User: A threonine on a strand of my target, an Lrp/AsnC family transcriptional regulator from Thermoprotei, offers backbone hydrogen bonds to two loops of a nanobody.

The target sequence: MAEILVFIVAEPSRLDSVGRAIKNIAGVKEVASVTGEYDLVVRIEAKDIETALRTVKDSILPIQGIRKTITSIIVEKY

The starting nanobody: DVQLVESGGGLVQPGGSLRLSCAASESIADVDLLAWYRQGPGEQRELVAVITAVGGTYYADSVKGRFTISRDNAKNMVYLLMSNLRPEDTAVYYCNRFGSEPWGQGTQVTVSS

This is the structural model for those sequences.
Amino acid sequence: MAEILVFIVAEPSRLDSVGRAIKNIAGVKEVASVTGEYDLVVRIEAKDIETALRTVKDSILPIQGIRKTITSIIVEKY
Amino acid sequence: DVQLVESGGGLVQPGGSLRLSCAASESIADVDLLAWYRQGPGEQRELVAVITAVGGTYYADSVKGRFTISRDNAKNMVYLLMSNLRPEDTAVYYCNRFGSEPWGQGTQVTVSS
Repeated sequence: MAEILVFIVAEPSRLDSVGRAIKNIAGVKEVASVTGEYDLVVRIEAKDIETALRTVKDSILPIQGIRKTITSIIVEKY
Repeated sequence: DVQLVESGGGLVQPGGSLRLSCAASESIADVDLLAWYRQGPGEQRELVAVITAVGGTYYADSVKGRFTISRDNAKNMVYLLMSNLRPEDTAVYYCNRFGSEPWGQGTQVTVSS
């Protein structure tokens, strides 16, 4: 199993719709609206890293209202 | 649309090294996932490596430990350093926003004695 974090900057007027759309995507385990430089943080779990990254490309990036994503690969959980 | 142009391919002996370059037509600073793919003779295009906006990397098992993907956002460049090359690494190599069309012309790498 593999996990990634995706940090999202979204258009302010579309933030809620983006968050709700992401929550419905297979493999998405958590979606949170956060303070700071980013608007949303998403945790994705998949069978392997390639599948997790394909979720970002195929399911997250096409959502209207996303301005950019920053993906971090989780290498160790404590 | 960011256009990506591959270069640096060539003929190399087994065990050799080669660095591929990928020049972007626009800033890649806001592009999260950048990737190298390859397509060998008679084969499907396959993922080789991915690099994220913050420098996280993923490699296919067949190249892990031998290839290194990197990006230079200031120069709008993506690189693939290939070491310990094998005949099965012979392919046209493509640089791309993680599987997105359109694909470039690619750059041919041939590993032969």

What surrounds that threonine?

Model: It is target T71, numbering each chain sequentially with no antibody scheme. All structures and outcomes here are computed predictions, not laboratory measurements.

The site combines the target's K68 to I73 strand with a helical face from I49 to K57. Binder D32 and T52 bond to the target T71 backbone, while binder D30 forms a salt bridge with target K68. Binder L33, L47, V50, Y58 and F98 cover the helix. Each candidate is compared with the parent, the best design so far.

User: What does V54G do in the binder's CDR2?

Model: Predicted binding is much stronger, and this candidate becomes the parent. Valine rests against target I70, whereas glycine makes a backbone-to-backbone hydrogen bond with target T71. Having no side chain probably lets the loop settle against the strand. Binder Y58 also gains a hydrogen bond to target E50, and binder L33 shifts from target L53 to K57.

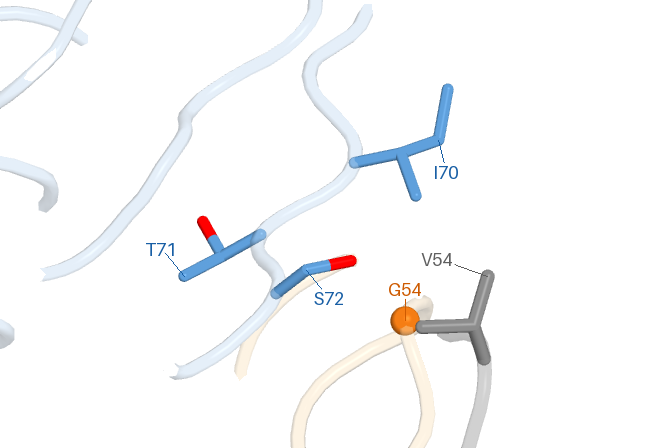
V54G, with the old side chain in gray, the new residue in orange and target I70, T71 and S72 in blue. These views use one predicted model apiece and draw its polar contacts as dashes; the discussion ignores those that don't recur across predictions.

User: What about glutamine there, G54Q?

Model: The modelled interface deteriorates sharply. Glutamine touches target I70 as valine does, but the backbone bond to target T71 disappears, along with binder Y58's bond to target E50. Side-chain packing seems a poor exchange for those bonds.

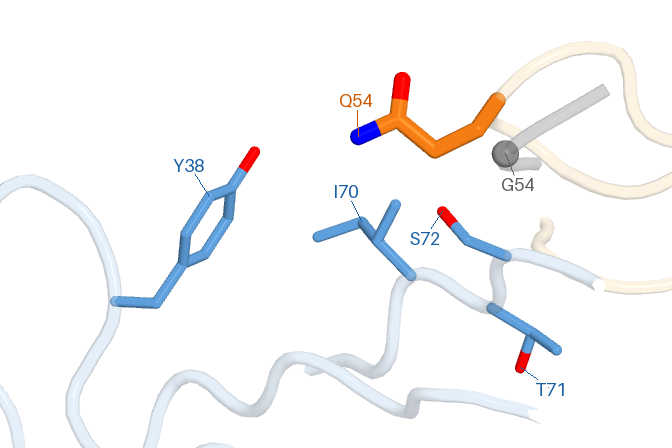
G54Q beside target Y38, I70, T71 and S72.

User: How does T52N fare in the same loop?

Model: It scores far below the parent. Asparagine keeps threonine's packing and backbone bond with target T71, but the surrounding contacts rearrange, and binder D30 loses its salt bridge to target K68. Threonine's branched shape may help position the binder.

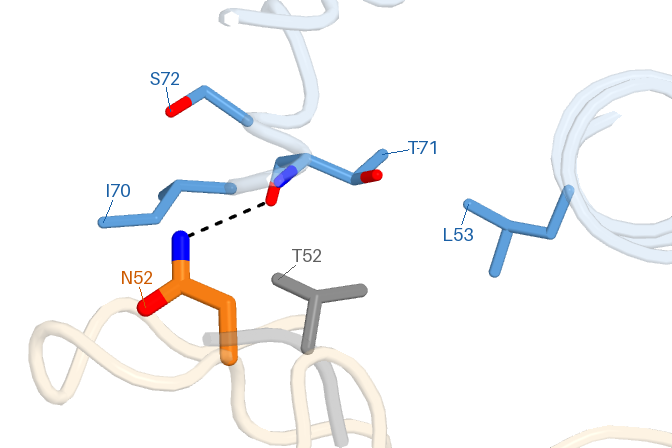
T52N with target L53, I70, T71 and S72.

User: And its neighbour, with A53V?

Model: Predicted binding is greatly reduced. Both side chains lie against target I70, but with valine, binder G54 loses its backbone bond to target T71. The extra bulk plausibly holds the loop away from the strand.

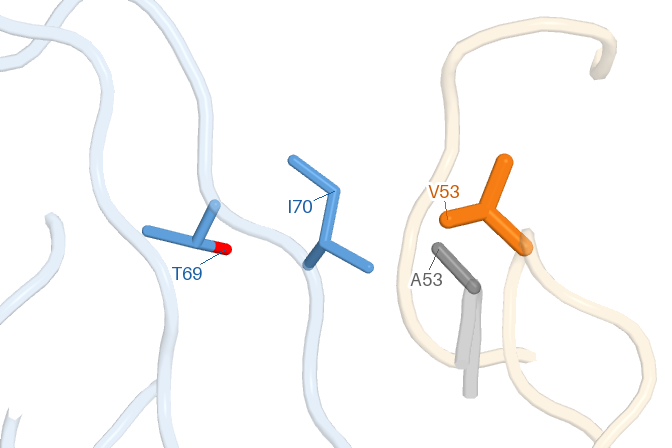
A53V near target T69 and I70.

User: What happens with V50F, where CDR2 faces the helix?

Model: This candidate scores well below the parent. Phenylalanine retains the contact with target L53 and also reaches I49, but binder Y58 loses both its packing and its hydrogen bond with target E50. The ring may crowd that tyrosine out of place.

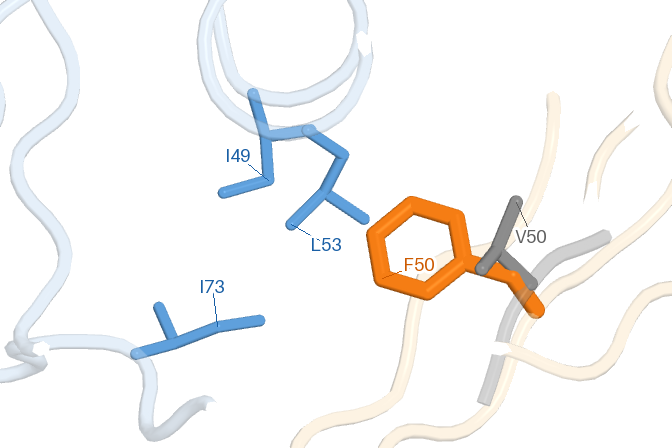
V50F among target I49, L53 and I73.

User: What does G56D change in CDR2?

Model: Predicted binding is much weaker. Glycine only grazes target I73, while aspartate hydrogen-bonds to its backbone. However, binder G54 and Y58 lose their bonds to target T71 and E50, suggesting that the new bond comes with a less favorable loop position.

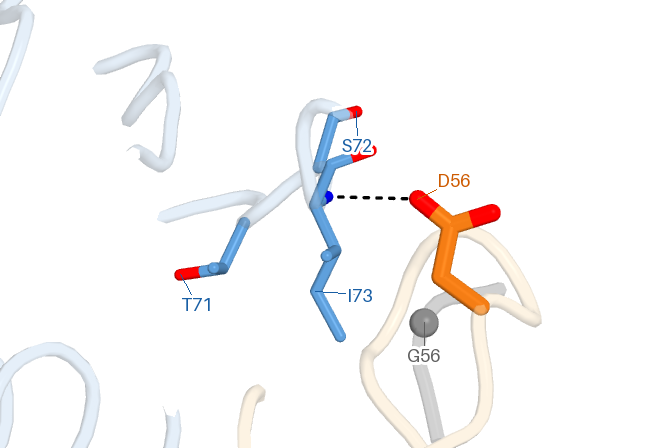
G56D alongside target T71, S72 and I73.

User: Over in CDR3, what about F98E?

Model: Predicted binding is essentially unchanged, so the parent keeps F98. Phenylalanine spans target L53, R54 and K57, while glutamate touches only K57. Attraction to this positively charged patch might offset the lost packing, although no salt bridge appears.

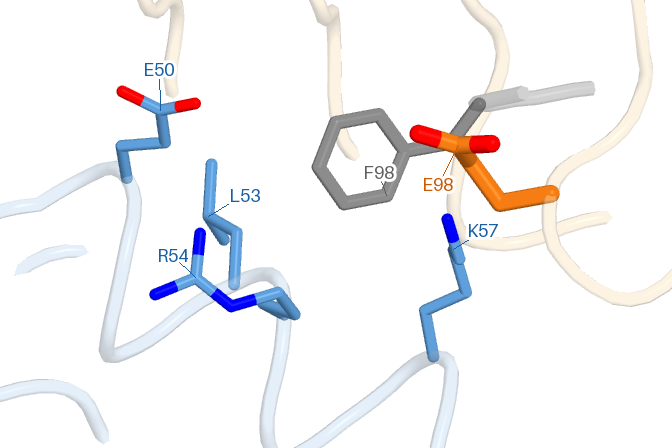
F98E facing target E50, L53, R54 and K57.

User: How does G54R compare, back in CDR2?

Model: It falls far below the parent. Arginine leans on target I70 and hydrogen-bonds to S72, but gives up glycine's backbone bond with T71. Binder A53 also loses contact with target I70. The side-chain bond apparently cannot substitute for the backbone pairing.

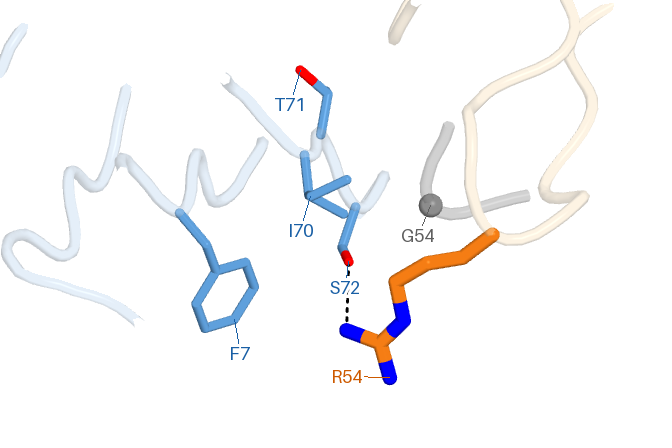
G54R with target F7, I70, T71 and S72.

User: What is the effect of D32T in CDR1?

Model: The modelled interface deteriorates badly. Aspartate hydrogen-bonds to target T69 and T71 and fits against I70. With threonine, the binder cannot be placed reliably, so there are no new contacts to describe. A hydroxyl probably cannot reproduce the carboxylate's network.

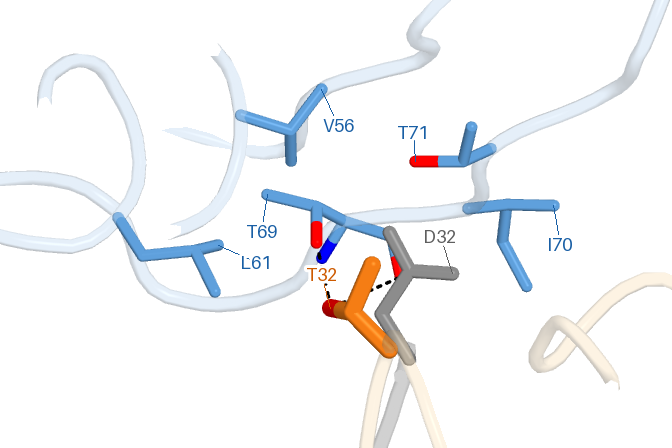
D32T with target V56, L61, T69, I70 and T71.

User: And asparagine at that position, D32N?

Model: Predicted binding is far weaker, again without a trustworthy arrangement of the complex. Asparagine is close to aspartate in size, but is neutral and swaps one acceptor oxygen for a donor group. The bonds to target T69 and T71 may depend on that charge or acceptor pattern.

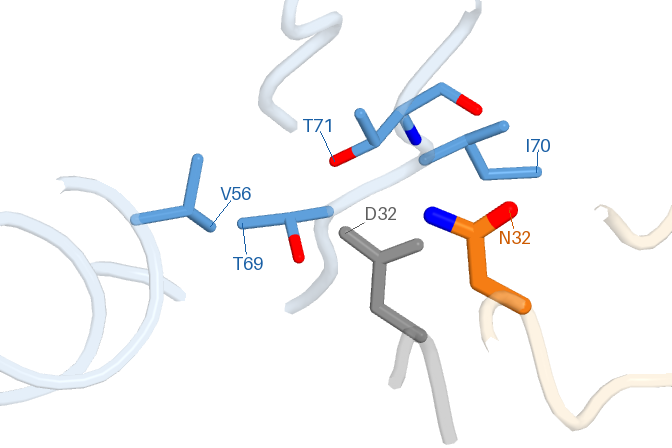
D32N near target V56, T69, I70 and T71.

User: What does S100L do in CDR3?

Model: The modelled interface improves, and this candidate becomes the parent, carrying V54G and S100L. Serine hardly reaches target K57, whereas leucine packs against it. Lysine has a long hydrocarbon stem beneath its charged tip, which likely suits a nonpolar neighbour.

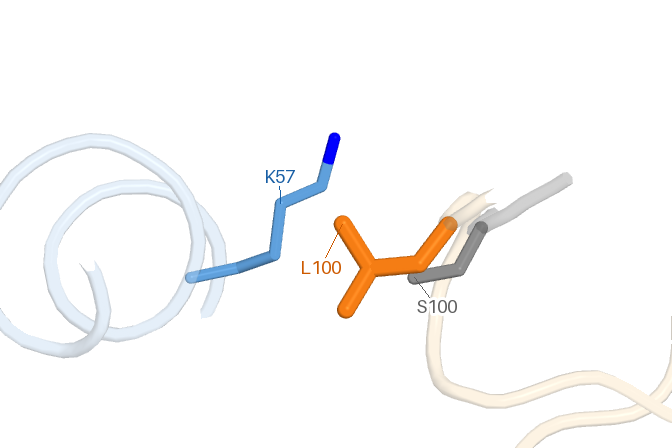
S100L next to target K57.

User: How does the nearby replacement F98L fare?

Model: It scores far below the new parent. Leucine still touches target L53 and K57 and adds a backbone hydrogen bond with K57, but no longer contacts target R54. Binder D30 also loses packing with target K68. The broader aromatic ring may fit this helical face better.

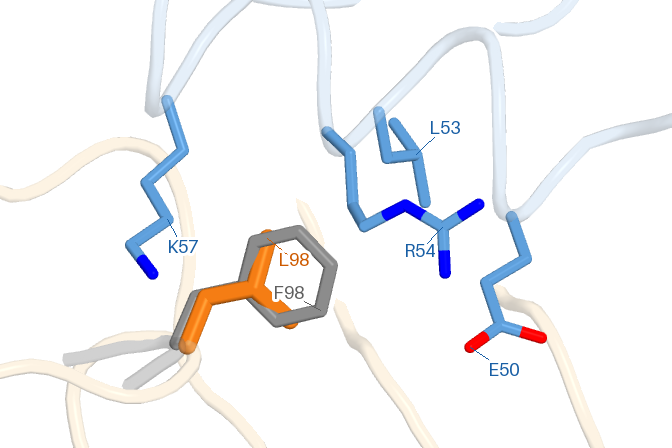
F98L against target E50, L53, R54 and K57.

User: What about leucine in CDR2, with G54L?

Model: Predicted binding is sharply reduced. Leucine trades the backbone bond with target T71 for contact with I70, and binder Y58 loses its bond to target E50. The resemblance to glutamine suggests that having a side chain matters more here than its polarity.

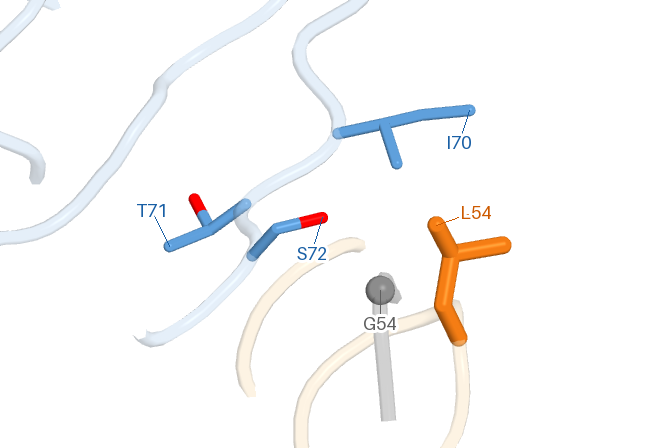
G54L beside target I70, T71 and S72.

User: What does F98E do now that the binder has L100?

Model: This time predicted binding is much weaker. Glutamate again keeps only target K57 of the ring's partners, and binder L100 loses its own packing on that lysine. The two CDR3 positions appear coupled, so a replacement tolerated in one parent can be costly in another.

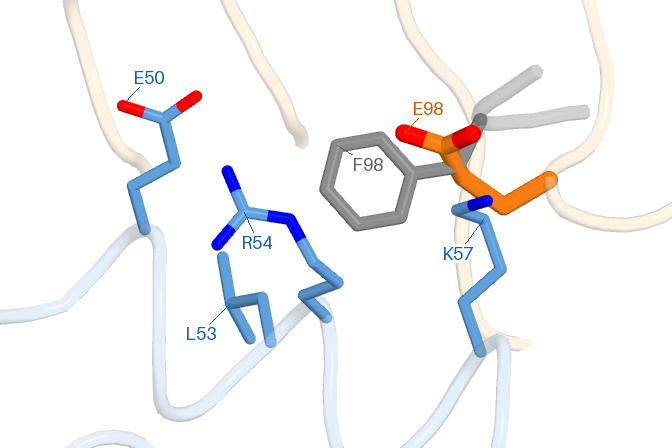
F98E with target E50, L53, R54 and K57.

User: And D32N in this parent?

Model: It again scores far below the parent. Aspartate's bonds to target T69 and T71 give way to a complex too uncertain to interpret. The added CDR3 packing does not seem to relieve the dependence on this CDR1 carboxylate.

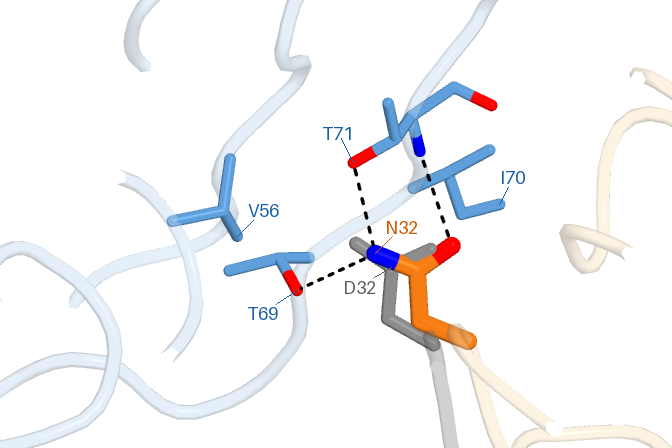
D32N alongside target V56, T69, I70 and T71.

User: How does V50L turn out in CDR2?

Model: The modelled interface deteriorates markedly. Leucine contacts target L53 just as valine does, while binder L100 comes away from target K57. As with phenylalanine, extra bulk may disturb packing elsewhere, though the local contact does not explain the drop.

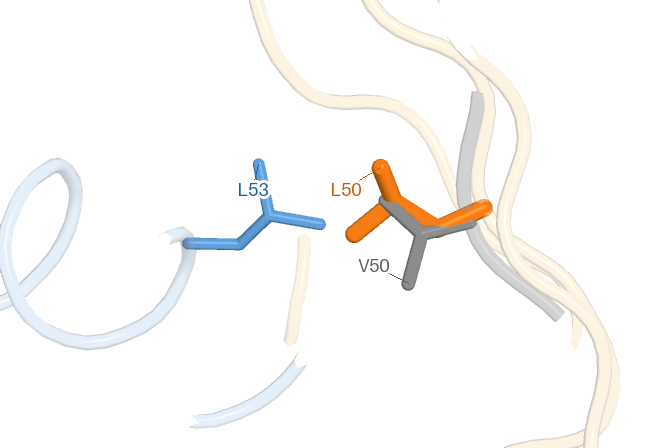
V50L next to target L53.

User: What happens with G54I in that loop?

Model: Predicted binding is far weaker. Isoleucine merely brushes target I70, T71 and S72 and lacks glycine's backbone bond, while binder A53 loses its hold on target I70. The branched side chain probably obstructs a close approach.

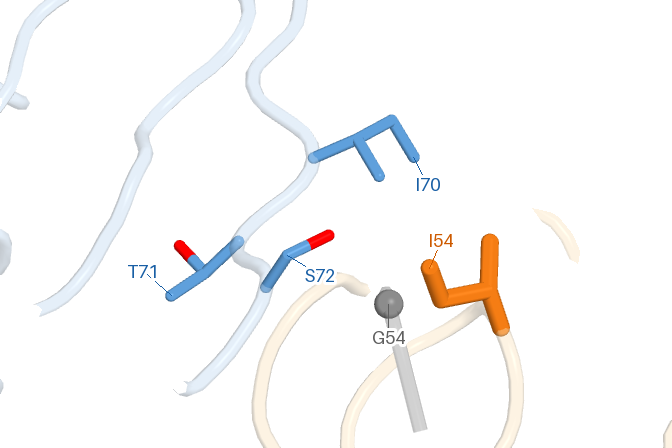
G54I near target I70, T71 and S72.

User: What about F98A in CDR3?

Model: The candidate scores well below the parent, and its position on the target is uncertain. A methyl group presumably offers neither the ring's coverage of target L53, R54 and K57 nor the charge that might sometimes compensate in glutamate.

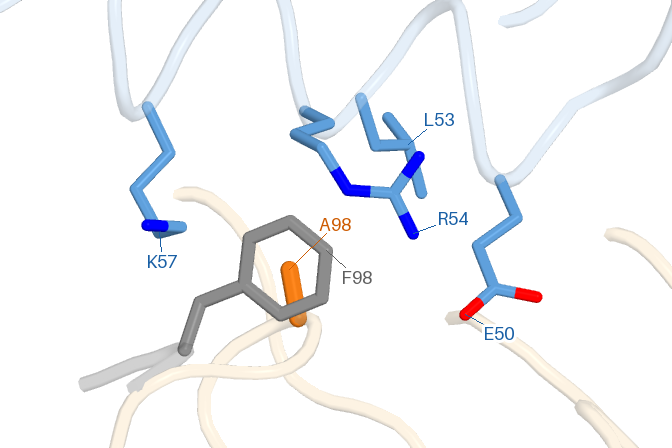
F98A with target E50, L53, R54 and K57.

User: And D32Q in CDR1?

Model: Predicted binding is greatly reduced, and no dependable binding geometry emerges. Glutamine is longer than aspartate and uncharged, so it likely cannot rebuild the bonds to target T69 and T71.

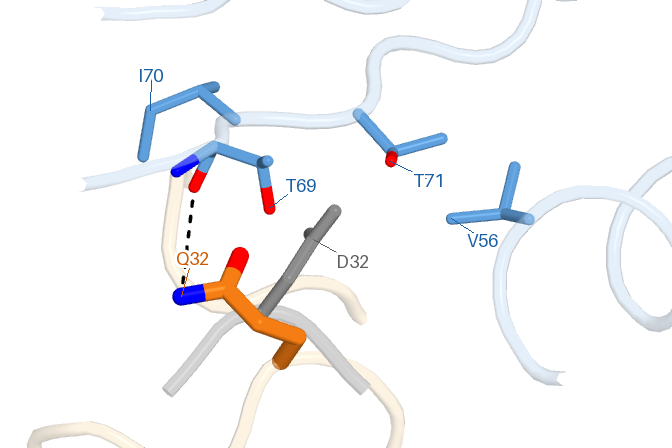
D32Q beside target V56, T69, I70 and T71.

User: Which design comes out best overall?

Model: The one carrying V54G and S100L. It scores far above the start and has a confidently modelled interface.

Its sequence: DVQLVESGGGLVQPGGSLRLSCAASESIADVDLLAWYRQGPGEQRELVAVITAGGGTYYADSVKGRFTISRDNAKNMVYLLMSNLRPEDTAVYYCNRFGLEPWGQGTQVTVSS

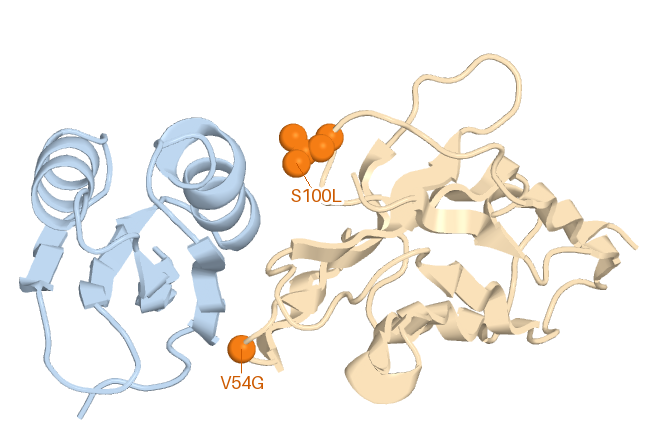
The whole final complex, with the target in pale blue, the binder in pale orange and the side chains that differ from the start as orange spheres.

User: What does this target want from a binder?

Model: Along the strand, the predictions favor close hydrogen bonding around target T71. That means aspartate at binder position 32, threonine at 52, a small alanine at 53 and glycine at 54 for backbone pairing. Binder D30 adds a salt bridge to target K68, though no candidate tests it directly.

On the helix, they favor well-fitted nonpolar side chains: compact binder V50 on target L53, aromatic binder F98 across target L53, R54 and K57, and binder L100 on target K57. Binder Y58, also never replaced, bonds to target E50.

They disfavor a side chain at binder position 54, more bulk at 50 or 53, asparagine at 52, aspartate at 56, neutral substitutes for D32, and removing the F98 ring once L100 is present. A new contact is best weighed against the ones it displaces.